The starting design was an antibody Fv set against a GYD domain-containing protein from Archaea, lying across the target's helices and an adjoining strand. Nothing was measured in a lab: every structure and every outcome came from a prediction model.

Target sequence: MWLQMPFFVSLAKWRTKPTKDMVQQADRLWNKFRDEGGKVVSAYWTIGRYDAVVTIEAPSEKAALKALMRWGDLLHTETLVAIPRDEAVKLLE

Starting design: VH: QVQLVQSGAEVKKPGSSVKVSCKASGYTFTDHPIHWVRQAPGQGLEWMGIITPEDDSTYYNQRFKGRVTITADESTSTAYMELSSLRSEDTAVYYCARPLPDTLSFAYWGQGTLVTVSS VL: DIVMTQTPLSLSVTPGQPASISCRSSQSLLDSFGDQLLHWYLQKPGQSPQLLIYKASNRASGVPDRFSGSGSGTDFTLKISRVEAEDVGVYYCMQSDQVPYTFGQGTKLEIK

Predicted structure:
Amino acid sequence: MWLQMPFFVSLAKWRTKPTKDMVQQADRLWNKFRDEGGKVVSAYWTIGRYDAVVTIEAPSEKAALKALMRWGDLLHTETLVAIPRDEAVKLLE
Amino acid sequence: QVQLVQSGAEVKKPGSSVKVSCKASGYTFTDHPIHWVRQAPGQGLEWMGIITPEDDSTYYNQRFKGRVTITADESTSTAYMELSSLRSEDTAVYYCARPLPDTLSFAYWGQGTLVTVSS
Amino acid sequence: DIVMTQTPLSLSVTPGQPASISCRSSQSLLDSFGDQLLHWYLQKPGQSPQLLIYKASNRASGVPDRFSGSGSGTDFTLKISRVEAEDVGVYYCMQSDQVPYTFGQGTKLEIK
């Protein structure tokens, strides 16, 4: 049984210096995403070119875009459609 | 007070379709998703799918293989679940449910709609 | 799909005695925010399910404190410290860590 939601990897930079209030706002947006059937697989604050990397599962590309658009006032994002490695390897067969 | 009121019981023939309604009140309809859950007689609960009324986005349990369609009408604060190509094993009580915010759990349930599929 | 397994499938309990119901998931229900996405419902005879416990251990509004939930990862327990006649019904666990959401088979609680 290979029912899987699509995965997305989002690379993000804060528009301004992050504050605790902005993090709380971000948490409320993640709660809404999860209420809508989404899942936050992992989230990391990063050093270097990007400030954060988040992996999500969403029911569809539309659901992923809707969730990510809510973040537009807080973050600039670049989002990759992602396939798990073991699924991607099967495409070489 | 949040309330979900469903349409009445239905008797259907195999191969036909059924559309169950769920009218929401006591909250802003577009603020929360509606889920559908069914329960065959004497059996457990089975999640069918979700709709987000704000933008009508949906996700369905793949067990139903495209037989289920969930819709919402913001103007009447009503969600609908349509199940097509009915089989006798689709005989069940169908519930709509709404989550408790930020918990991913169902605090509010409709009263249930019995759908009986028989020849 | 995440498989939810409840034990026992039925209980017969003398009023005033404790009861304990186990729920095991086929994979961890711990999410990235530290939440255990496991919930408990009671379906009384002839009624819709009602929420008892959310996120493993939080009592829903109006639920008596004789109900408690515990557990983490894949193993969860619902306890009733003193069973009352009104507690009769079928208890279900549900995971909401990933869609499709899935329920345990149910545990029927009866008074003897």

The prefixes H: and L: mark the binder's heavy and light chains, and unprefixed residues belong to the target. Numbering runs sequentially along each chain.

In CDR-H2, H:Ile50 and H:Thr52 rested against target Glu36, H:Tyr59 lay on Met5 and Pro59, and H:Glu54 and H:Asp55 formed salt bridges with Lys32 and Lys66, respectively. CDR-H3 touched Asn31 and Arg34. In CDR-L1, L:Asp31 and L:Asp35 paired with Arg34, while L:Phe33 covered Trp30, Arg34 and Val40. CDR-L3 reached Met5 and Lys39.

The first candidate changed L:aspartate 97 to tyrosine, and predicted affinity was lower. This CDR-L3 aspartate had formed a salt bridge with target Lys39, whereas the tyrosine could not be placed with confidence. Giving up a charge pair with no settled contact in return probably explained the loss. The starting design remained the incumbent.

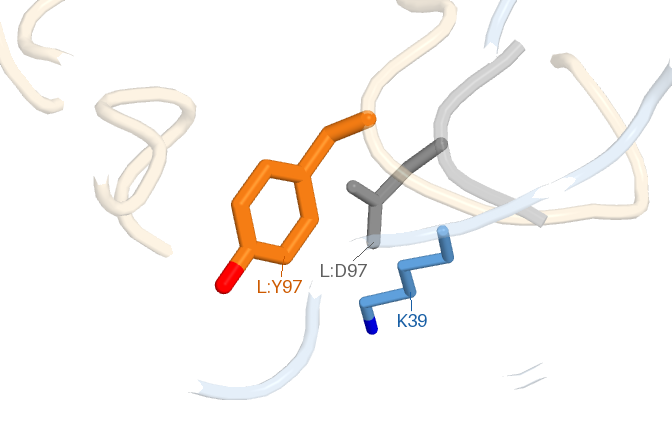
L:aspartate 97 to tyrosine, with the old side chain in gray, the new one in orange and target Lys39 in blue. Here and below, any dashes link polar atoms that lie close in one sampled model; a bond that most other predictions lack is treated as absent in the text.

Changing H:aspartate 55 to glutamine in CDR-H2 left the modelled interface about as it was. The salt bridge to target Lys66 disappeared, but glutamine still lay against that lysine and made a backbone hydrogen bond with it. A neutral polar contact apparently could stand in for the charge here. The substitution was not kept.

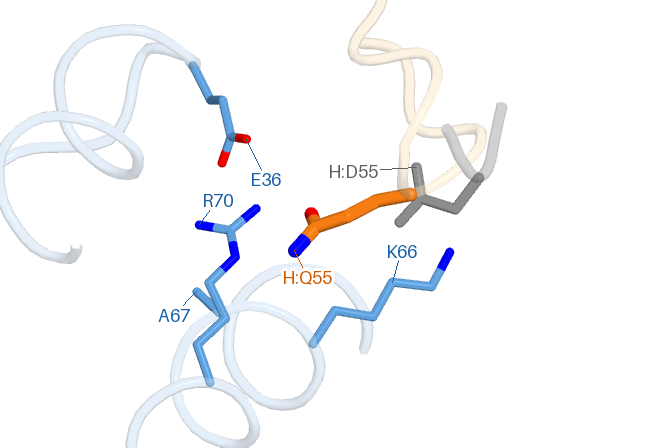
H:aspartate 55 to glutamine, with target Glu36, Lys66, Ala67 and Arg70.

The substitution of L:serine 32 to valine in CDR-L1 was favored by the calculation. Serine had hydrogen-bonded to the backbone of target Val40 and Val41, while valine nestled against Val40 and Ser42. This suggested that a compact nonpolar group suited the strand better than a hydroxyl, which can bond to water just as readily. Although framework H:Gln62 lost its packing against Leu3, this candidate became the incumbent.

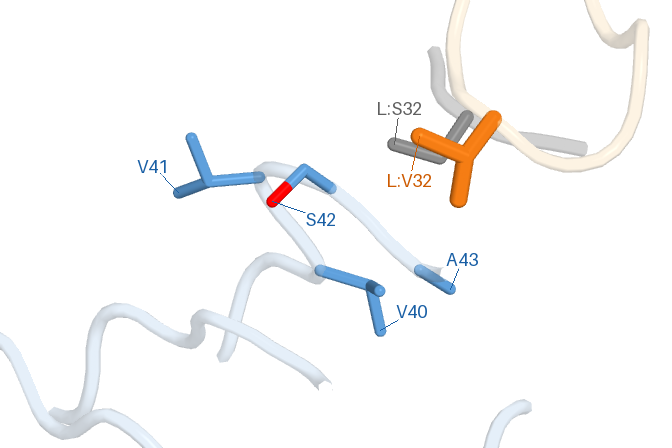
L:serine 32 to valine, beside target Val40, Val41, Ser42 and Ala43.

With H:aspartate 55 to tyrosine, the modelled interface improved. In place of the salt bridge to target Lys66, tyrosine lay against Glu36, Lys62, Ala63 and Lys66 and hydrogen-bonded to Glu36. Its ring could cover the nonpolar stretches of these helical side chains while its hydroxyl served a polar partner, a likely source of the gain. Nearby, H:Ser57 acquired a hydrogen bond to Ser60. The tyrosine was carried forward alongside L:Val32.

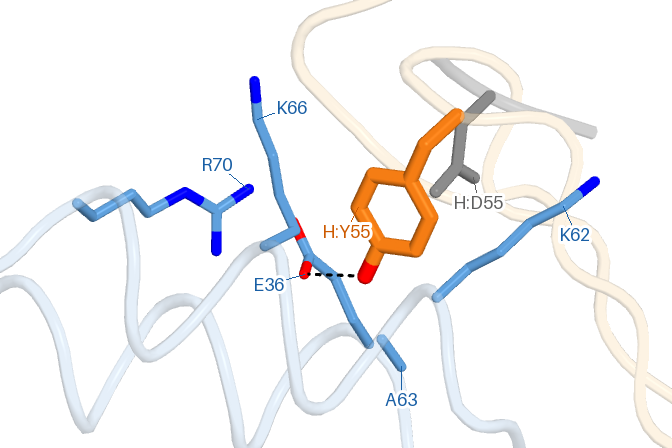
H:aspartate 55 to tyrosine, among target Glu36, Lys62, Ala63, Lys66 and Arg70.

Taking H:tyrosine 55 to methionine lowered predicted affinity. The flexible side chain touched only target Ala63 and Ala67, giving up the hydrogen bond to Glu36 and the contact with the lysines. H:Glu54 also lost its salt bridge to Lys66, and H:Ser57 its bond to Ser60. Hydrophobic character alone seemed insufficient, and the tyrosine stayed.

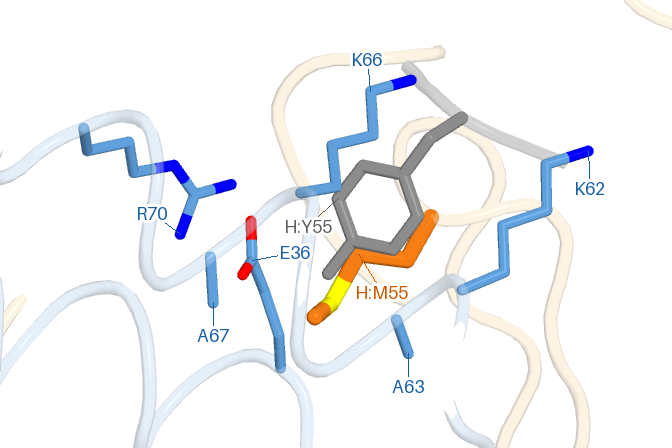
H:tyrosine 55 to methionine, with target Glu36, Lys62, Ala63, Lys66 and Ala67.

In CDR-L3, L:tyrosine 101 to glutamine made no appreciable difference to the calculation. The tyrosine had only grazed target Arg34, Asp35 and Gly37, and glutamine found no consistent partner. The position appeared to contribute little directly, and the incumbent was retained.

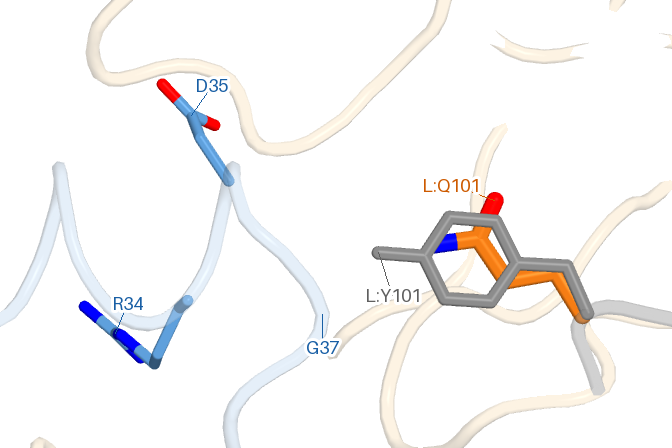
L:tyrosine 101 to glutamine, near target Arg34, Asp35 and Gly37.

In the same loop, L:glutamine 98 to tyrosine was disfavored. Glutamine had been at the fringe of target Lys39 and Glu57, and the ring settled against Lys39. Elsewhere, L:Lys55 came close to the similarly charged Arg34, but the contacts gave no clear reason for the loss. The candidate was dropped.

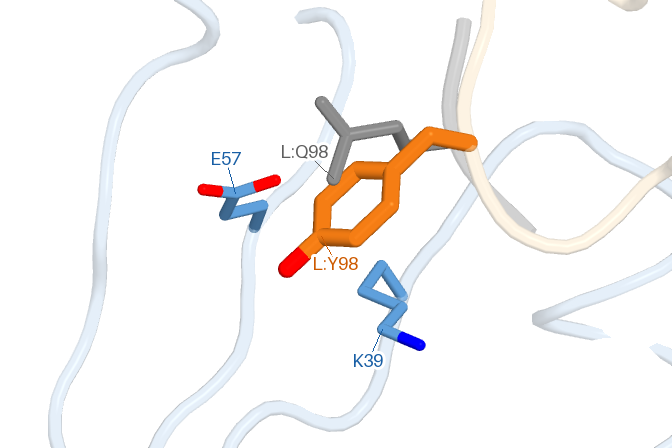
L:glutamine 98 to tyrosine, with target Lys39 and Glu57.

The next candidate took L:valine 32 to tryptophan, and the modelled interface deteriorated. Tryptophan kept the contacts with target Val40 and Ser42, reached Ala43 and hydrogen-bonded to its backbone. Meanwhile, in CDR-H3, H:Pro99 and H:Leu104 lost their packing against Asp35. The bulky ring may have shifted the overall fit, though its own contacts did not explain the result. Valine was retained.

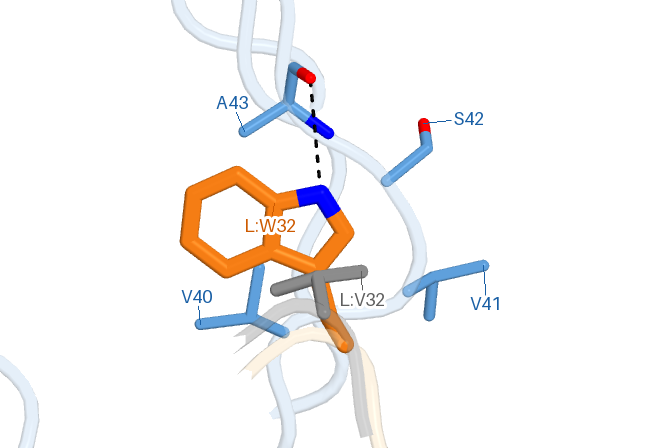
L:valine 32 to tryptophan, along target Val40, Val41, Ser42 and Ala43.

For H:leucine 104 to glutamate in CDR-H3, predicted affinity was essentially unchanged. Like leucine, glutamate rested on target Arg34 and Asp35, and it added a salt bridge to the arginine and backbone hydrogen bonding with the aspartate. It also brought a negative charge close to Asp35, so attraction and repulsion may have cancelled. The incumbent kept its leucine.

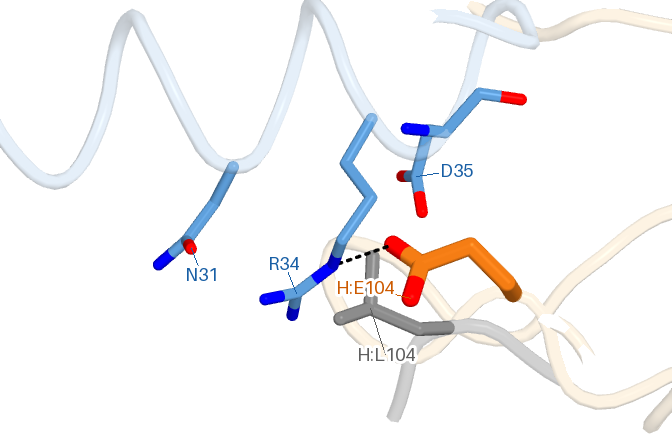
H:leucine 104 to glutamate, facing target Asn31, Arg34 and Asp35.

Changing H:serine 57 to tyrosine in CDR-H2 gave lower predicted affinity. The hydrogen bond to target Ser60 was exchanged for contact with Ala63, and H:Tyr55 lost its hold on Ala63 and Glu36. The new ring seemed to compete for a surface that its neighbour already used. The substitution was set aside.

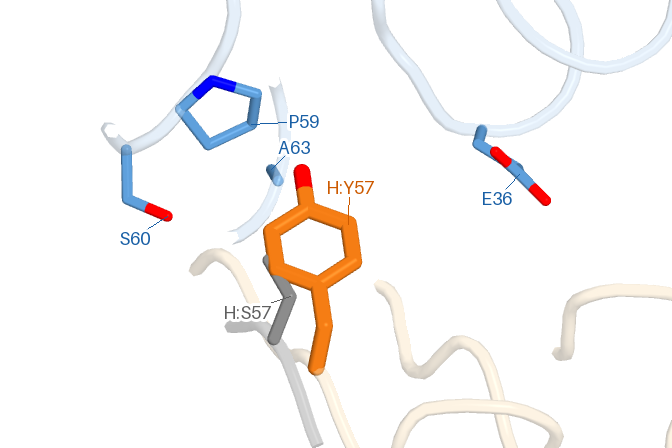
H:serine 57 to tyrosine, with target Glu36, Pro59, Ser60 and Ala63.

The substitution of H:glutamate 54 to proline was strongly disfavored. In the incumbent, this CDR-H2 glutamate formed salt bridges with target Lys66 and Arg70, despite lying near the acidic Glu36. Proline made no lasting contact, and H:Tyr55 came away from Glu36 and Lys62. Both the missing charge and proline's constraint on the loop backbone could have contributed. Glutamate stayed.

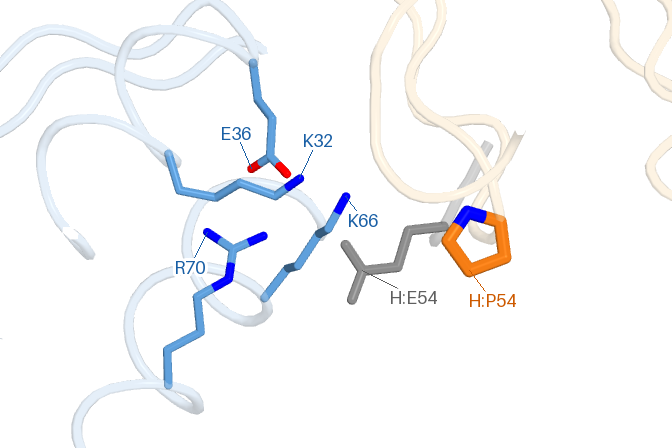
H:glutamate 54 to proline, with target Lys32, Glu36, Lys66 and Arg70.

With L:valine 99 to leucine in CDR-L3, predicted affinity was higher. Valine had touched target Met5, and leucine kept that contact while extending to Gly37. Glycine leaves its backbone exposed, and the longer nonpolar side chain plausibly filled the space above it. CDR-H3 contacts around Asn31 and Asp35 also rearranged. This candidate, carrying L:Val32 and H:Tyr55 as well, became the incumbent.

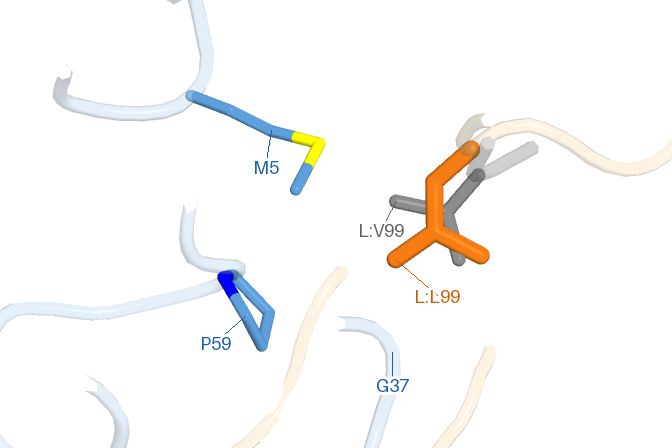
L:valine 99 to leucine, beside target Met5, Gly37 and Pro59.

Shortening H:glutamate 54 to aspartate left predicted affinity about level. Aspartate kept the salt bridge to target Lys66 and lost the one to Arg70, but it also escaped the like charge of Glu36. These effects may have balanced, suggesting that either acid could serve here. The incumbent was unchanged.

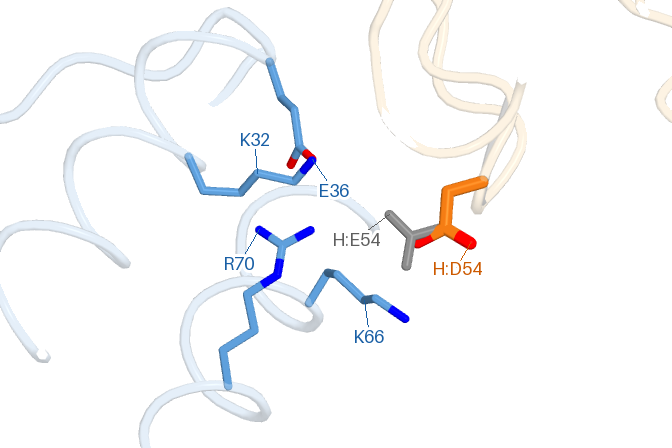
H:glutamate 54 to aspartate, near target Lys32, Glu36, Lys66 and Arg70.

When a candidate changed H:serine 57 to lysine, the modelled interface deteriorated sharply. The hydrogen bond to target Ser60 vanished, and the new positive charge sat close to Lys62. H:Glu54 also lost its salt bridge to Arg70, and H:Tyr55 its hydrogen bond to Glu36. Repulsion added to extra bulk probably unsettled the loop, which would explain why lysine fared even worse than tyrosine had. Serine was kept.

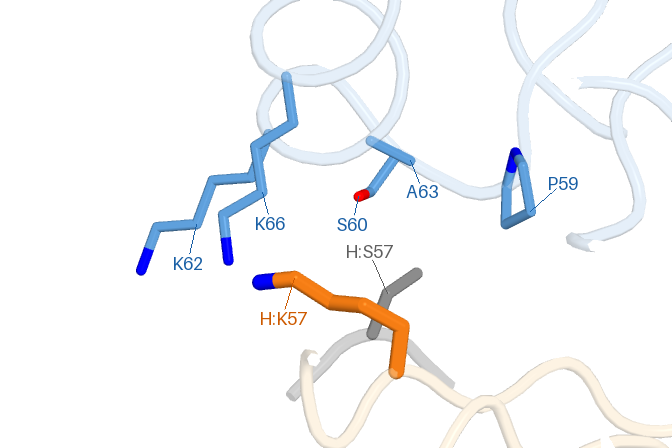
H:serine 57 to lysine, with target Pro59, Ser60, Lys62, Ala63 and Lys66.

The change of H:tyrosine 55 to glutamine was disfavored by the calculation. Glutamine preserved the hydrogen bond to target Glu36 and the contact with Lys66, but no longer packed against Glu36, Lys62 or Ala63. The hydrogen bond alone therefore seemed unable to replace the ring's broad coverage, and the incumbent stood.

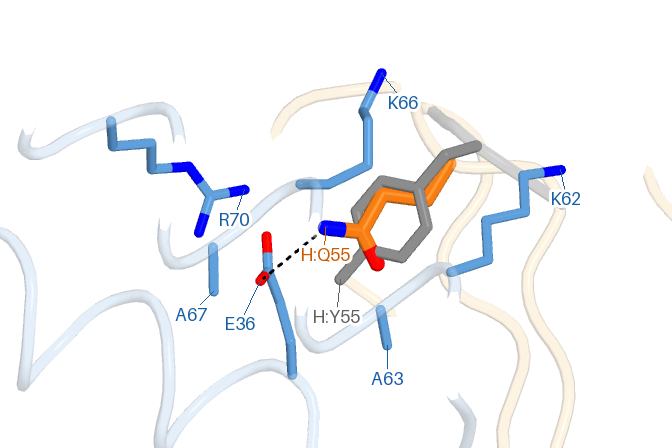
H:tyrosine 55 to glutamine, among target Glu36, Lys62, Ala63 and Lys66.

Enlarging H:tyrosine 55 to tryptophan resulted in lower predicted affinity. The indole lay against target Glu36 and Lys66, but lacked the hydrogen bond and the contacts with Lys62 and Ala63. Neighbouring H:Asp56 also lost its backbone hydrogen bond to Lys62. The site appeared to prefer tyrosine's particular shape and hydroxyl over aromatic size, so tyrosine remained.

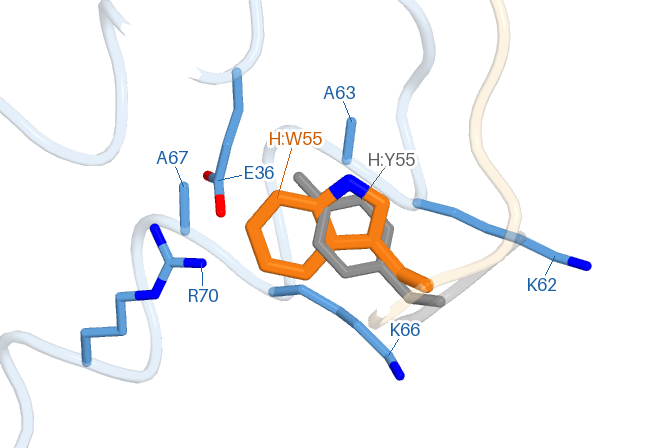
H:tyrosine 55 to tryptophan, with target Glu36, Lys62, Ala63 and Lys66.

The substitution of L:aspartate 97 to tyrosine, now made on the current incumbent, was neither favored nor disfavored. The salt bridge to target Lys39 was lost again, but this time the ring rested against the lysine and L:Gln98 gained a hydrogen bond to it. That compensation may explain why a change that had harmed the starting design was tolerated in this background. It was not adopted.

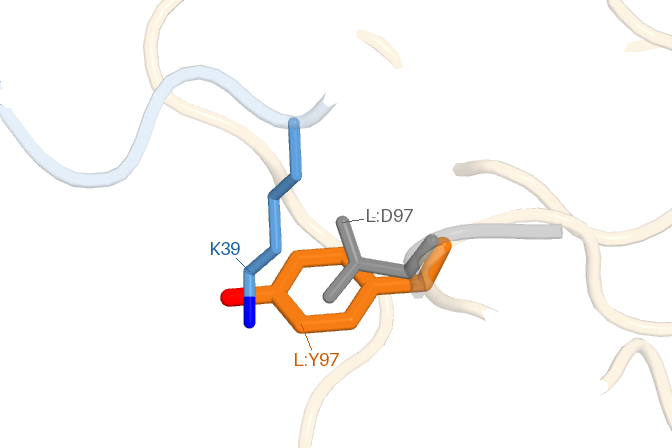
L:aspartate 97 to tyrosine, beside target Lys39.

The best design of the series combined L:serine 32 to valine, H:aspartate 55 to tyrosine and L:valine 99 to leucine. Its predicted affinity was far higher than that of the starting design, and its interface was modelled with confidence.

Final design: VH: QVQLVQSGAEVKKPGSSVKVSCKASGYTFTDHPIHWVRQAPGQGLEWMGIITPEYDSTYYNQRFKGRVTITADESTSTAYMELSSLRSEDTAVYYCARPLPDTLSFAYWGQGTLVTVSS VL: DIVMTQTPLSLSVTPGQPASISCRSSQSLLDVFGDQLLHWYLQKPGQSPQLLIYKASNRASGVPDRFSGSGSGTDFTLKISRVEAEDVGVYYCMQSDQLPYTFGQGTKLEIK

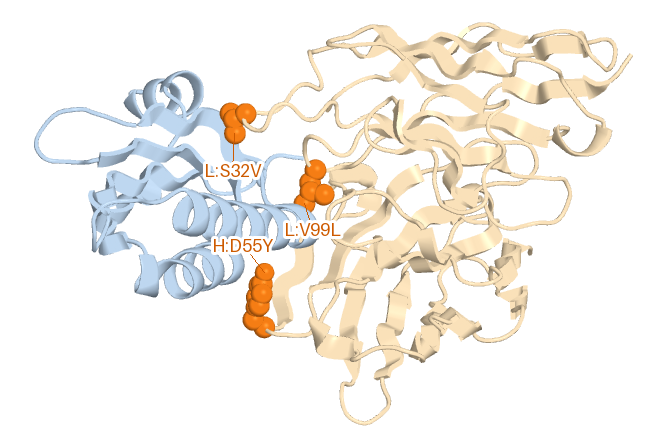
The whole final complex, with the target in pale blue, the binder in pale orange and the side chains that differ from the start as orange spheres.

Taken together, the predictions favored a closely fitted CDR-H2 against target Glu36 and the basic helix bearing Lys62, Lys66 and Arg70. That meant an acid at H:54 within reach of Lys66, a tyrosine at H:55 combining broad packing with a hydrogen bond to Glu36, and a small polar serine at H:57 facing Ser60. On the light chain, they favored moderately sized aliphatic residues: valine at L:32 against Val40 and Ser42, and leucine at L:99 against Met5 and Gly37. Aspartate at L:97 suited Lys39, although its importance depended on the background. L:Asp31, L:Phe33 and L:Asp35 surrounded Arg34 in both the starting and final models, but were never varied.

The calculation disfavored proline at H:54 and lysine at H:57 most strongly. It also argued against large rings at H:57, L:32 and L:98, and against exchanging H:Tyr55 for methionine, glutamine or tryptophan. Glutamate at H:104 and glutamine at L:101 offered no advantage. Added contacts did not reliably raise predicted affinity, and the favored side chains were those that appeared to match their patch of the target in size, shape and charge.